# A nanobody against a BrnT family toxin

The nanobody covered a largely hydrophobic stretch of β-strands on a BrnT family toxin from Microcoleaceae, together with the helix and tail at the toxin's C-terminus.

Target sequence: MQFEWDENKNAQNLKKHGISFEEAQEIFDGIVFNAIDERFDYGEIREISIGAIQGVVIVTVAHTEKNGVIRIIWCKKSHSSRKKYLL

Starting nanobody: EVQLVESGGGLVKPGGSLRLSCAASGFTFSDYIMAWFRQAPGKEREFVSAIANSGLTAYADSVKGRFTISRDNAKNSLYLQMNSLRAEDTAVYYCAAFSYDNILNLPPGNVAYWGQGTLVTVSS

A model of the two together, with the target as the first chain:
Amino acid sequence: MQFEWDENKNAQNLKKHGISFEEAQEIFDGIVFNAIDERFDYGEIREISIGAIQGVVIVTVAHTEKNGVIRIIWCKKSHSSRKKYLL
Amino acid sequence: EVQLVESGGGLVKPGGSLRLSCAASGFTFSDYIMAWFRQAPGKEREFVSAIANSGLTAYADSVKGRFTISRDNAKNSLYLQMNSLRAEDTAVYYCAAFSYDNILNLPPGNVAYWGQGTLVTVSS
Repeated sequence: MQFEWDENKNAQNLKKHGISFEEAQEIFDGIVFNAIDERFDYGEIREISIGAIQGVVIVTVAHTEKNGVIRIIWCKKSHSSRKKYLL
Repeated sequence: EVQLVESGGGLVKPGGSLRLSCAASGFTFSDYIMAWFRQAPGKEREFVSAIANSGLTAYADSVKGRFTISRDNAKNSLYLQMNSLRAEDTAVYYCAAFSYDNILNLPPGNVAYWGQGTLVTVSS
């Protein structure tokens, strides 16, 4: 599985949310709950994925996919106690 | 008493389709993440798919694009639409329920309730 992103957005995401896209991509090694985001994008499919890293940290990732490459747009982490609010 | 009763298994040729159902009773269906697992002969039980009450779904990589999970909370029912079936999909398929406390740790040991299973055989 291959990943790509804008490095300026990665740096901003790390500063704002305390998680890098490098860390967030790890959720795709496990079970991921996913939905297509149909609110705003008529030119490409955008998705929201929710998974965990180390089985503990809950991570939400916004992404697209083209030619088998996942493009990460943003991500954020939450404490595991927020599972019921996210799913 | 809690029951999960699977149905819809059978013999199908490669490339064919089946739809599995799971009828649930004895618990509040909407409080649980519902899932399908499968176990082929001589193998460990493995995750196939899950669906949260919100409608968010999860799939094992081996079934993505071929299988579709759904639930109907009014009927206390879980479904698995299986398309483009292959010989490696041959297994007993189990309905499972998880509490939200365990949803991102989906080993079989964290399942609150199991069904009895329905056999799917994909063979020429």

All structures, and each edit's effect on binding, were computed rather than measured. Each variant was made from the parent, the best design at that point. Residues are numbered sequentially along each chain, not by an antibody scheme.

## CDR2 and CDR3 across the strands and tail

The A52→M, Y100→W variant was predicted to bind about as well as the parent. M52 stayed on target F33 and traded target L87 for I50, while W100 left target K84 and L87 for S81 and K83. The pose shifted, and gains apparently offset losses. Neither edit was kept.

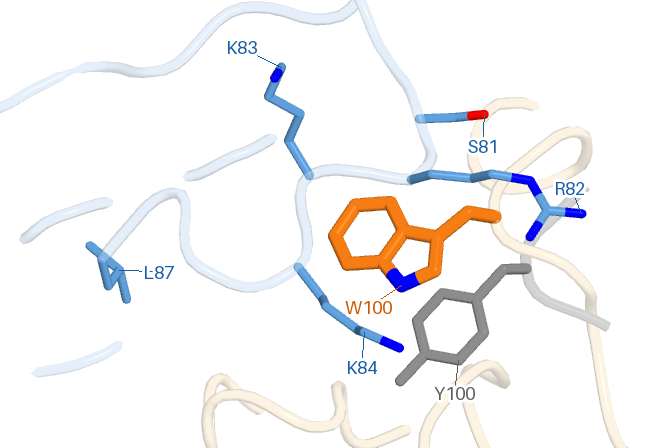
Y100→W near target S81, K83, K84 and L87, with the old side chain gray, the new one orange and target residues blue. These views use one predicted model apiece and draw its polar contacts as dashes; the discussion ignores those that don't recur across predictions.

Together, S54→E, I103→L and L104→G seemed binding-neutral in the prediction and were set aside. G104 gave up leucine's contacts with target F33, G51, A52 and I58, and L103 found no lasting partner. In the shifted pose, E54 hydrogen-bonded to the backbone of target L86 and L87, which may have compensated.

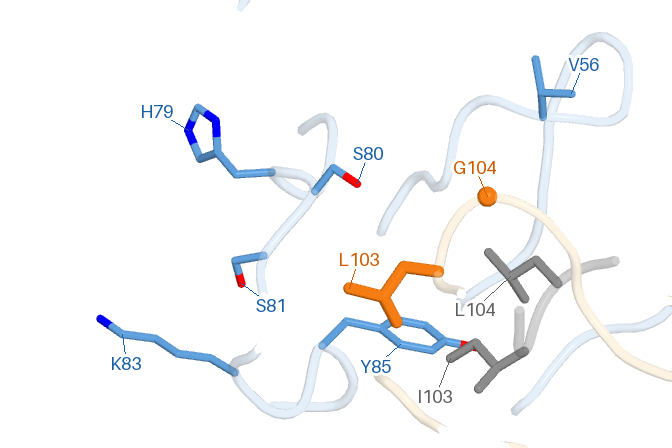
L104→G and I103→L near target V56, K83 and Y85, with the old binder laid onto the new pose.

With A50→Y, L56→I and D101→Q, predicted binding got far worse. In the parent, A50 and L56 lay against target F33, and D101 made a backbone hydrogen bond to target K83. The variant could not be placed reliably, so its contacts offered no explanation.

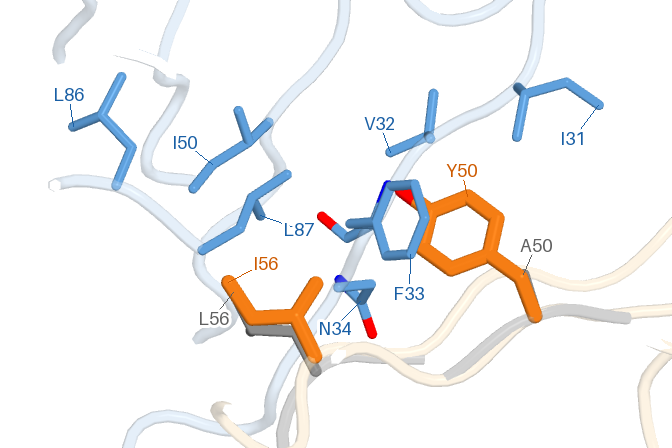
L56→I and A50→Y laid onto the parent's pose, near target F33, N34 and L87.

The A52→I, L104→I variant was expected to bind more tightly and became the parent. I52 met the same target residues as alanine, F33 and L87, with more nonpolar surface. I104 left target F33 and G51 and lay on target A52, V56 and I58. Elsewhere, binder D31 gained a salt bridge to target K84, and binder L56 reached target I50. Neither edit could be credited alone.

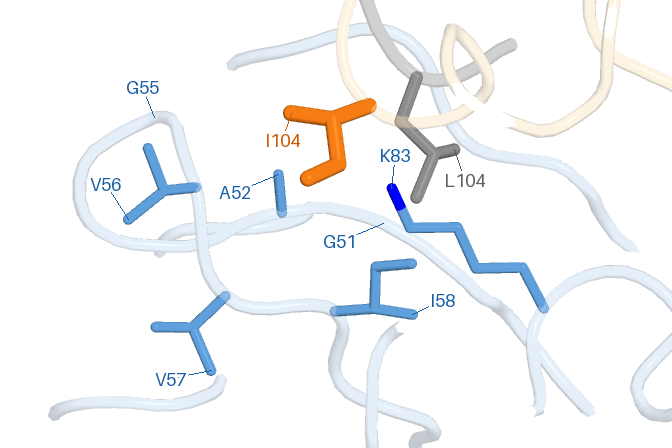
L104→I beside target A52, V56 and I58.

## CDR2 and CDR1 around target F33 and K84

I52→M seemed to leave predicted binding unchanged, and isoleucine stayed. Methionine held on to target F33 and exchanged target L87 for Y85. The salt bridge from binder D31 disappeared, which suggested that it contributed little.

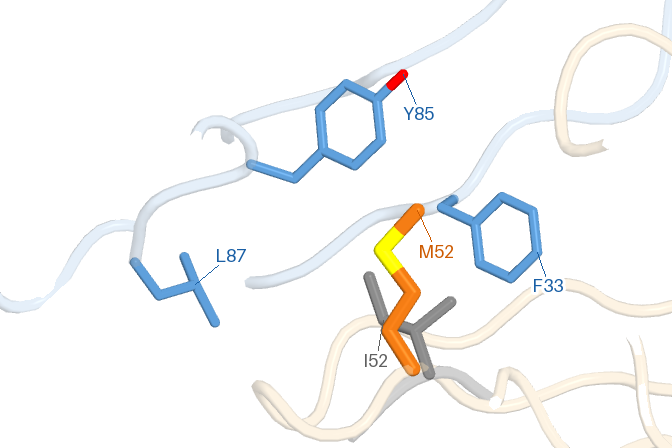
I52→M among target F33, Y85 and L87.

When it came to D31→I and I51→F, modelled binding fell sharply. The first edit removed the charge facing target K84, and the second enlarged a residue that had only grazed target F33. No trustworthy pose emerged, leaving the cause unresolved.

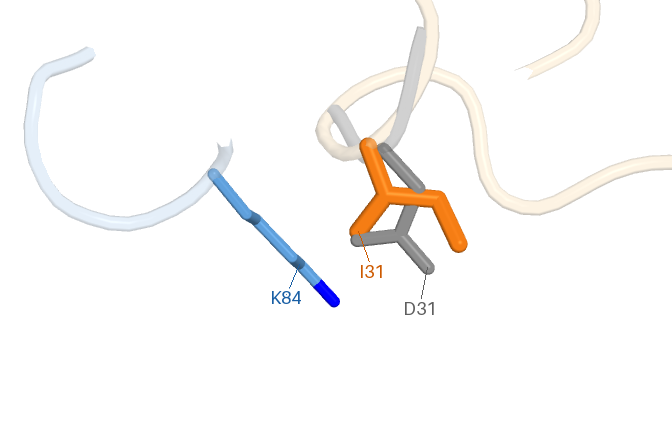
D31→I laid onto the parent's pose, beside target K84.

The I52→V, S54→M variant was predicted to bind much as the parent did and was not kept. Valine preserved the packing on target F33 and L87. M54 still touched target L87 but lacked serine's hydrogen bonds to its backbone, so those bonds appeared dispensable here.

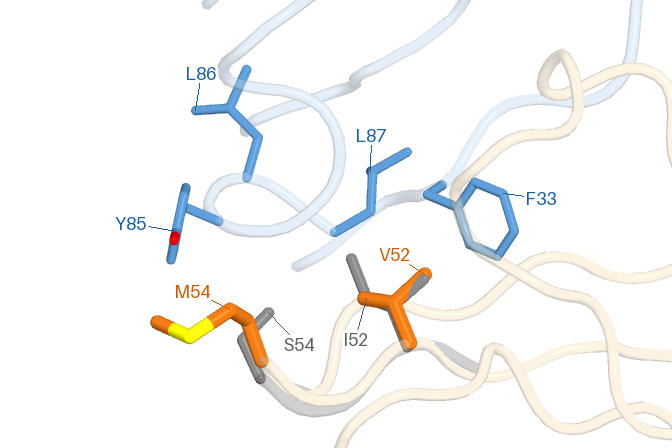
I52→V and S54→M near target F33, Y85, L86 and L87.

## CDR2 along the target's strands

A58→G seemed to hurt computed binding. Alanine's methyl group had rested on target F33, whereas glycine only brushed target V32 and F33. Losing that small hydrophobic contact probably mattered, although glycine may also have loosened the backbone.

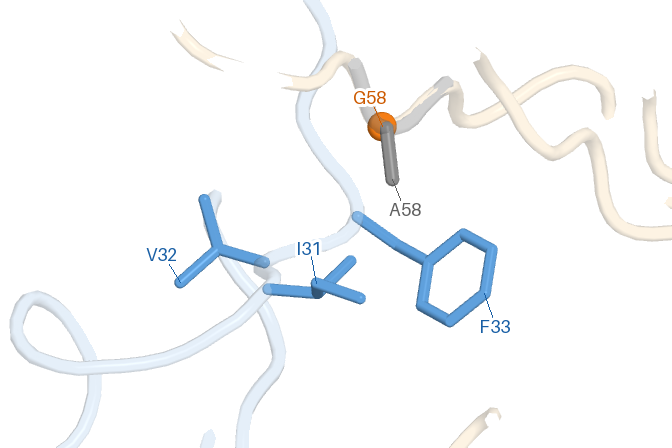
A58→G beside target I31, V32 and F33.

With L56→F, predicted binding got better, and the edit was carried forward. Phenylalanine kept leucine's contacts with target F33, N34, A35 and I50 and added target I48. The broad, nonpolar ring likely covered this hydrophobic face more fully.

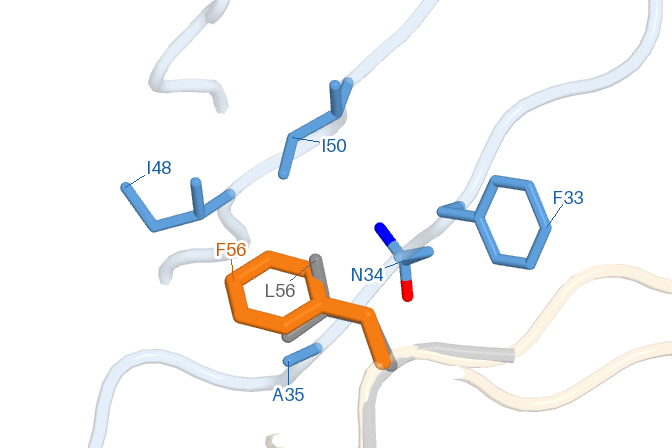
L56→F against target F33, N34, A35, I48 and I50.

The F56→Y, T57→H variant was expected to bind less tightly than its new parent. Y56 retained the ring's contacts and added target L87, while H57 kept the main-chain hydrogen bond with target N34. The contacts did not explain the decline, though a hydroxyl near nonpolar side chains could have been costly.

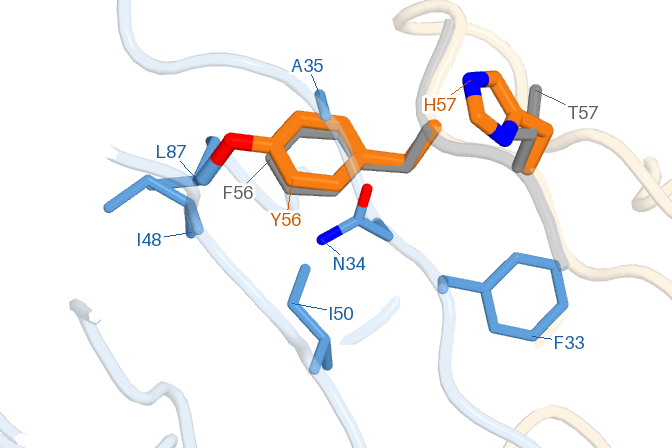
F56→Y and T57→H near target F33, N34, I48 and L87.

S54→I with F56→W seemed to hurt predicted binding badly. Binder position 54 went from skimming target L87 to skimming Y85. Tryptophan touched everything phenylalanine had, plus target L87. Its bulk may have fitted poorly, but the contacts showed no clear cause and the edits were not separated.

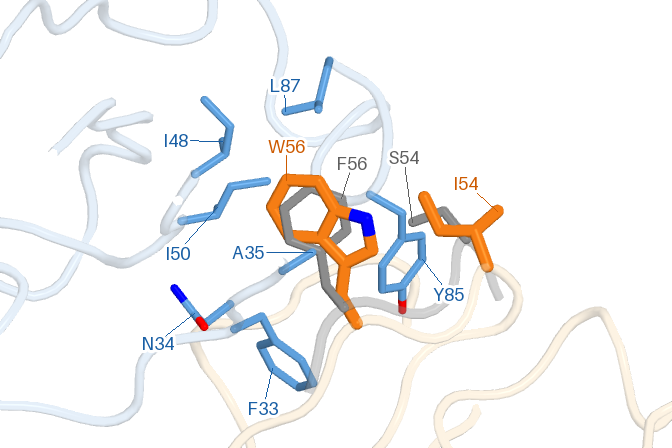
F56→W and S54→I near target F33, I48, I50, Y85 and L87.

As for I52→A, F56→L and P107→G, computed binding got much worse. Binder A52 left target F33 for L86, L56 lost target I48 and I50, and binder I103 also came off F33. Thinner coverage of the strands was a plausible cause. Binder position 107 had no stable contact either way, though replacing proline could have relaxed CDR3.

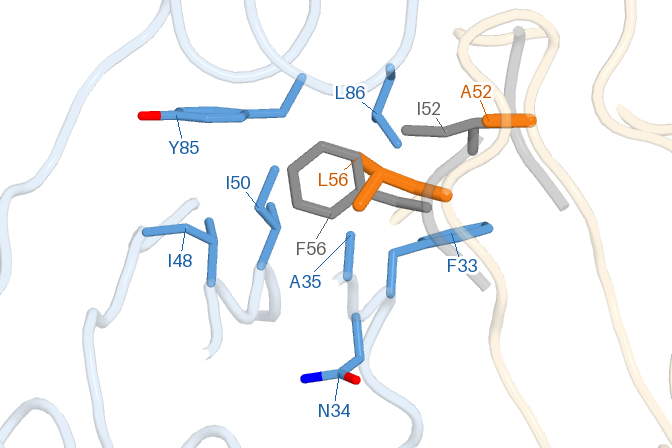
F56→L and I52→A near target F33, I48, I50 and L86.

## CDR3 and CDR2 between the strands and the C-terminus

The N53→R, N102→F, I104→F variant was predicted to bind far more tightly than the parent, and all three edits were kept. F104 spread over target F33, I50, G51, A52 and I58, a nonpolar patch suited to an aromatic ring. R53 hydrogen-bonded to the backbone of target Y85, where asparagine had had no regular partner. F102, like N102, made no persistent contact. Binder Y100 and D101 also engaged target Y85, while binder I33 and F47 lost their packing. The gain could not be assigned to one edit.

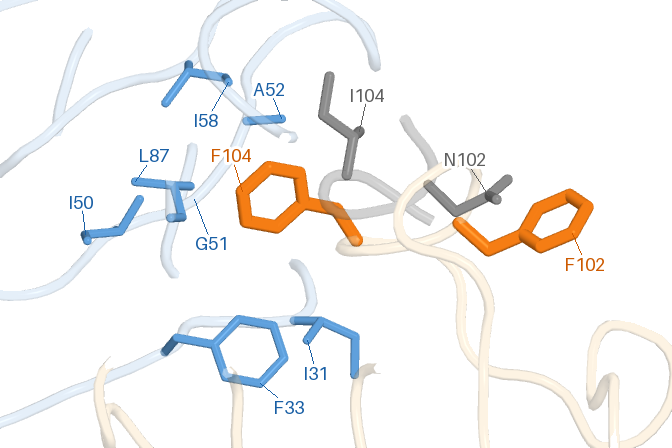
I104→F and N102→F with target F33, I50, G51, A52 and I58.

Y100→L seemed to weaken modelled binding. Tyrosine had lain against target Y85 and L87, whereas leucine sat on target K83 and K84. Hydrogen bonds from binder R53, S54 and D101 were lost too, suggesting that the ring helped position the target's C-terminus.

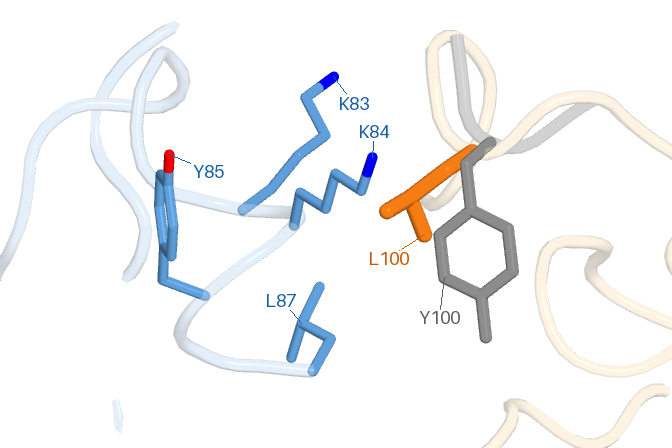
Y100→L near target K83, K84, Y85 and L87.

With I33→V and R53→E, predicted binding got worse. V33 gained packing on target F33, but E53 lay against target K83 and lacked arginine's bond to Y85. The pose moved, and binder I52, S54 and Y100 lost contacts with target Y85 or L87, which probably outweighed the gains.

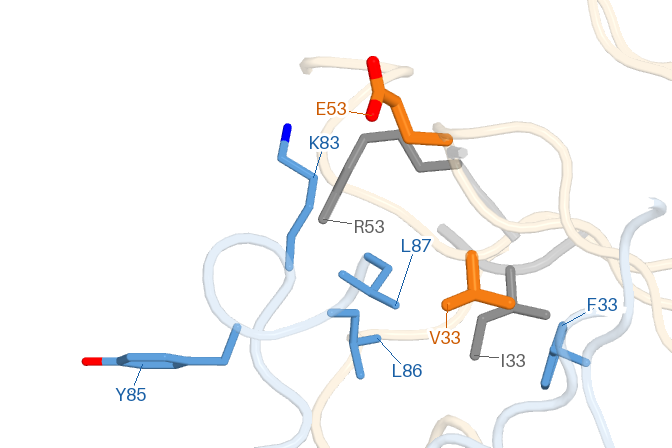
R53→E and I33→V near target F33, K83 and Y85.

The I52→E variant was expected to bind far less tightly than the parent. Glutamate still touched target F33 but lost L87, the pose changed, and binder R53 and S54 lost their hydrogen bonds to the target backbone. Burying a carboxylate between hydrophobic side chains was the likely penalty.

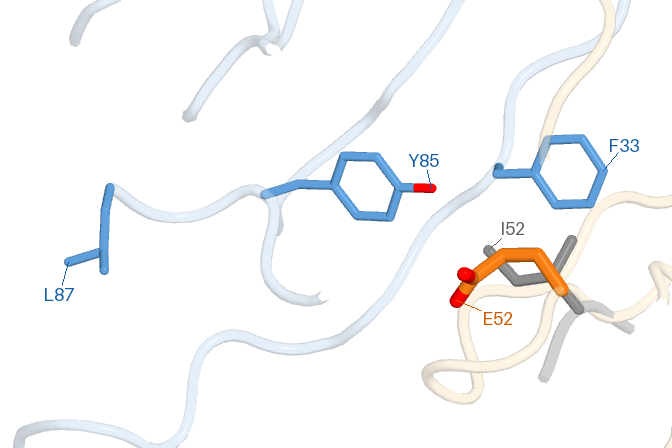
I52→E among target F33, Y85 and L87.

R53→V, S54→E and T57→S together seemed very damaging to predicted binding. S57 kept the main-chain bond with target N34 but lost threonine's additional bond there. V53 and E54 no longer bonded to target Y85 and L87, and binder I52 and Y100 lost their packing in that region. Since S54→E had been tolerated in another setting, the wider release of the C-terminus was a likelier cause than glutamate alone.

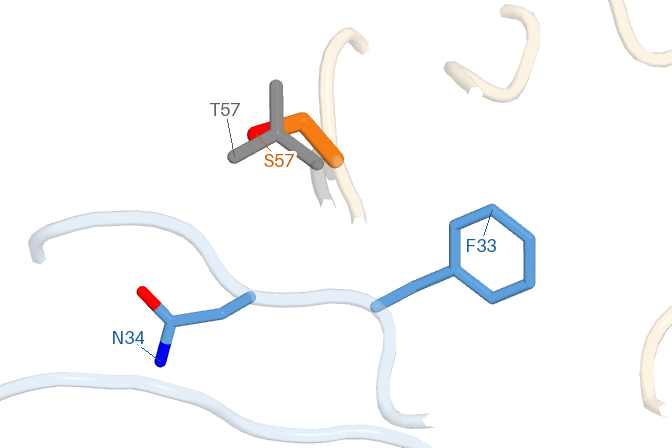
T57→S beside target F33 and N34.

## The whole interface

The best design carried A52→I, N53→R, L56→F, N102→F and L104→F, and was predicted to bind far better than the start.

Final nanobody: EVQLVESGGGLVKPGGSLRLSCAASGFTFSDYIMAWFRQAPGKEREFVSAIIRSGFTAYADSVKGRFTISRDNAKNSLYLQMNSLRAEDTAVYYCAAFSYDFIFNLPPGNVAYWGQGTLVTVSS

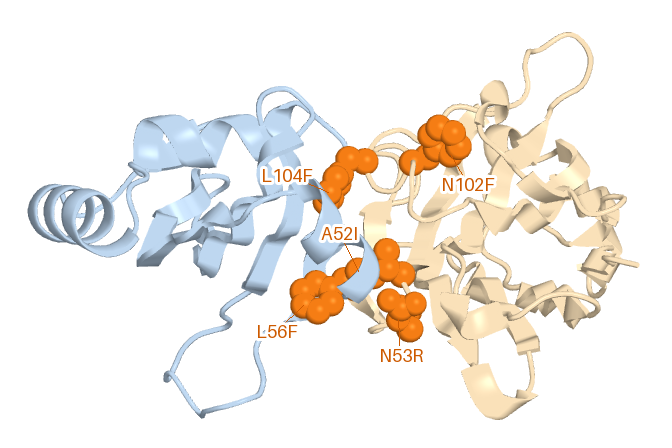
The final complex, with the target pale blue, the binder pale orange and side chains that differ from the start as orange spheres.

The predictions favored hydrophobic coverage of target F33 and the neighboring strands. On the binder, that meant phenylalanine at 56, alanine rather than glycine at 58, and a nonpolar residue at 52, where isoleucine, methionine and valine all served. Phenylalanine at 104 extended the coverage, although it was tested only alongside other edits.

They also favored holding the target's Y85 and L87 with an aromatic residue at binder position 100 and hydrogen bonds from binder R53, S54 and D101, while binder T57 paired with the backbone of target N34. The clearest things to avoid were a negative charge at 52, glycine at 58 and leucine at 100. Variants with tyrosine or tryptophan at 56, or with R53 replaced, also had weaker predicted binding, though each carried other edits.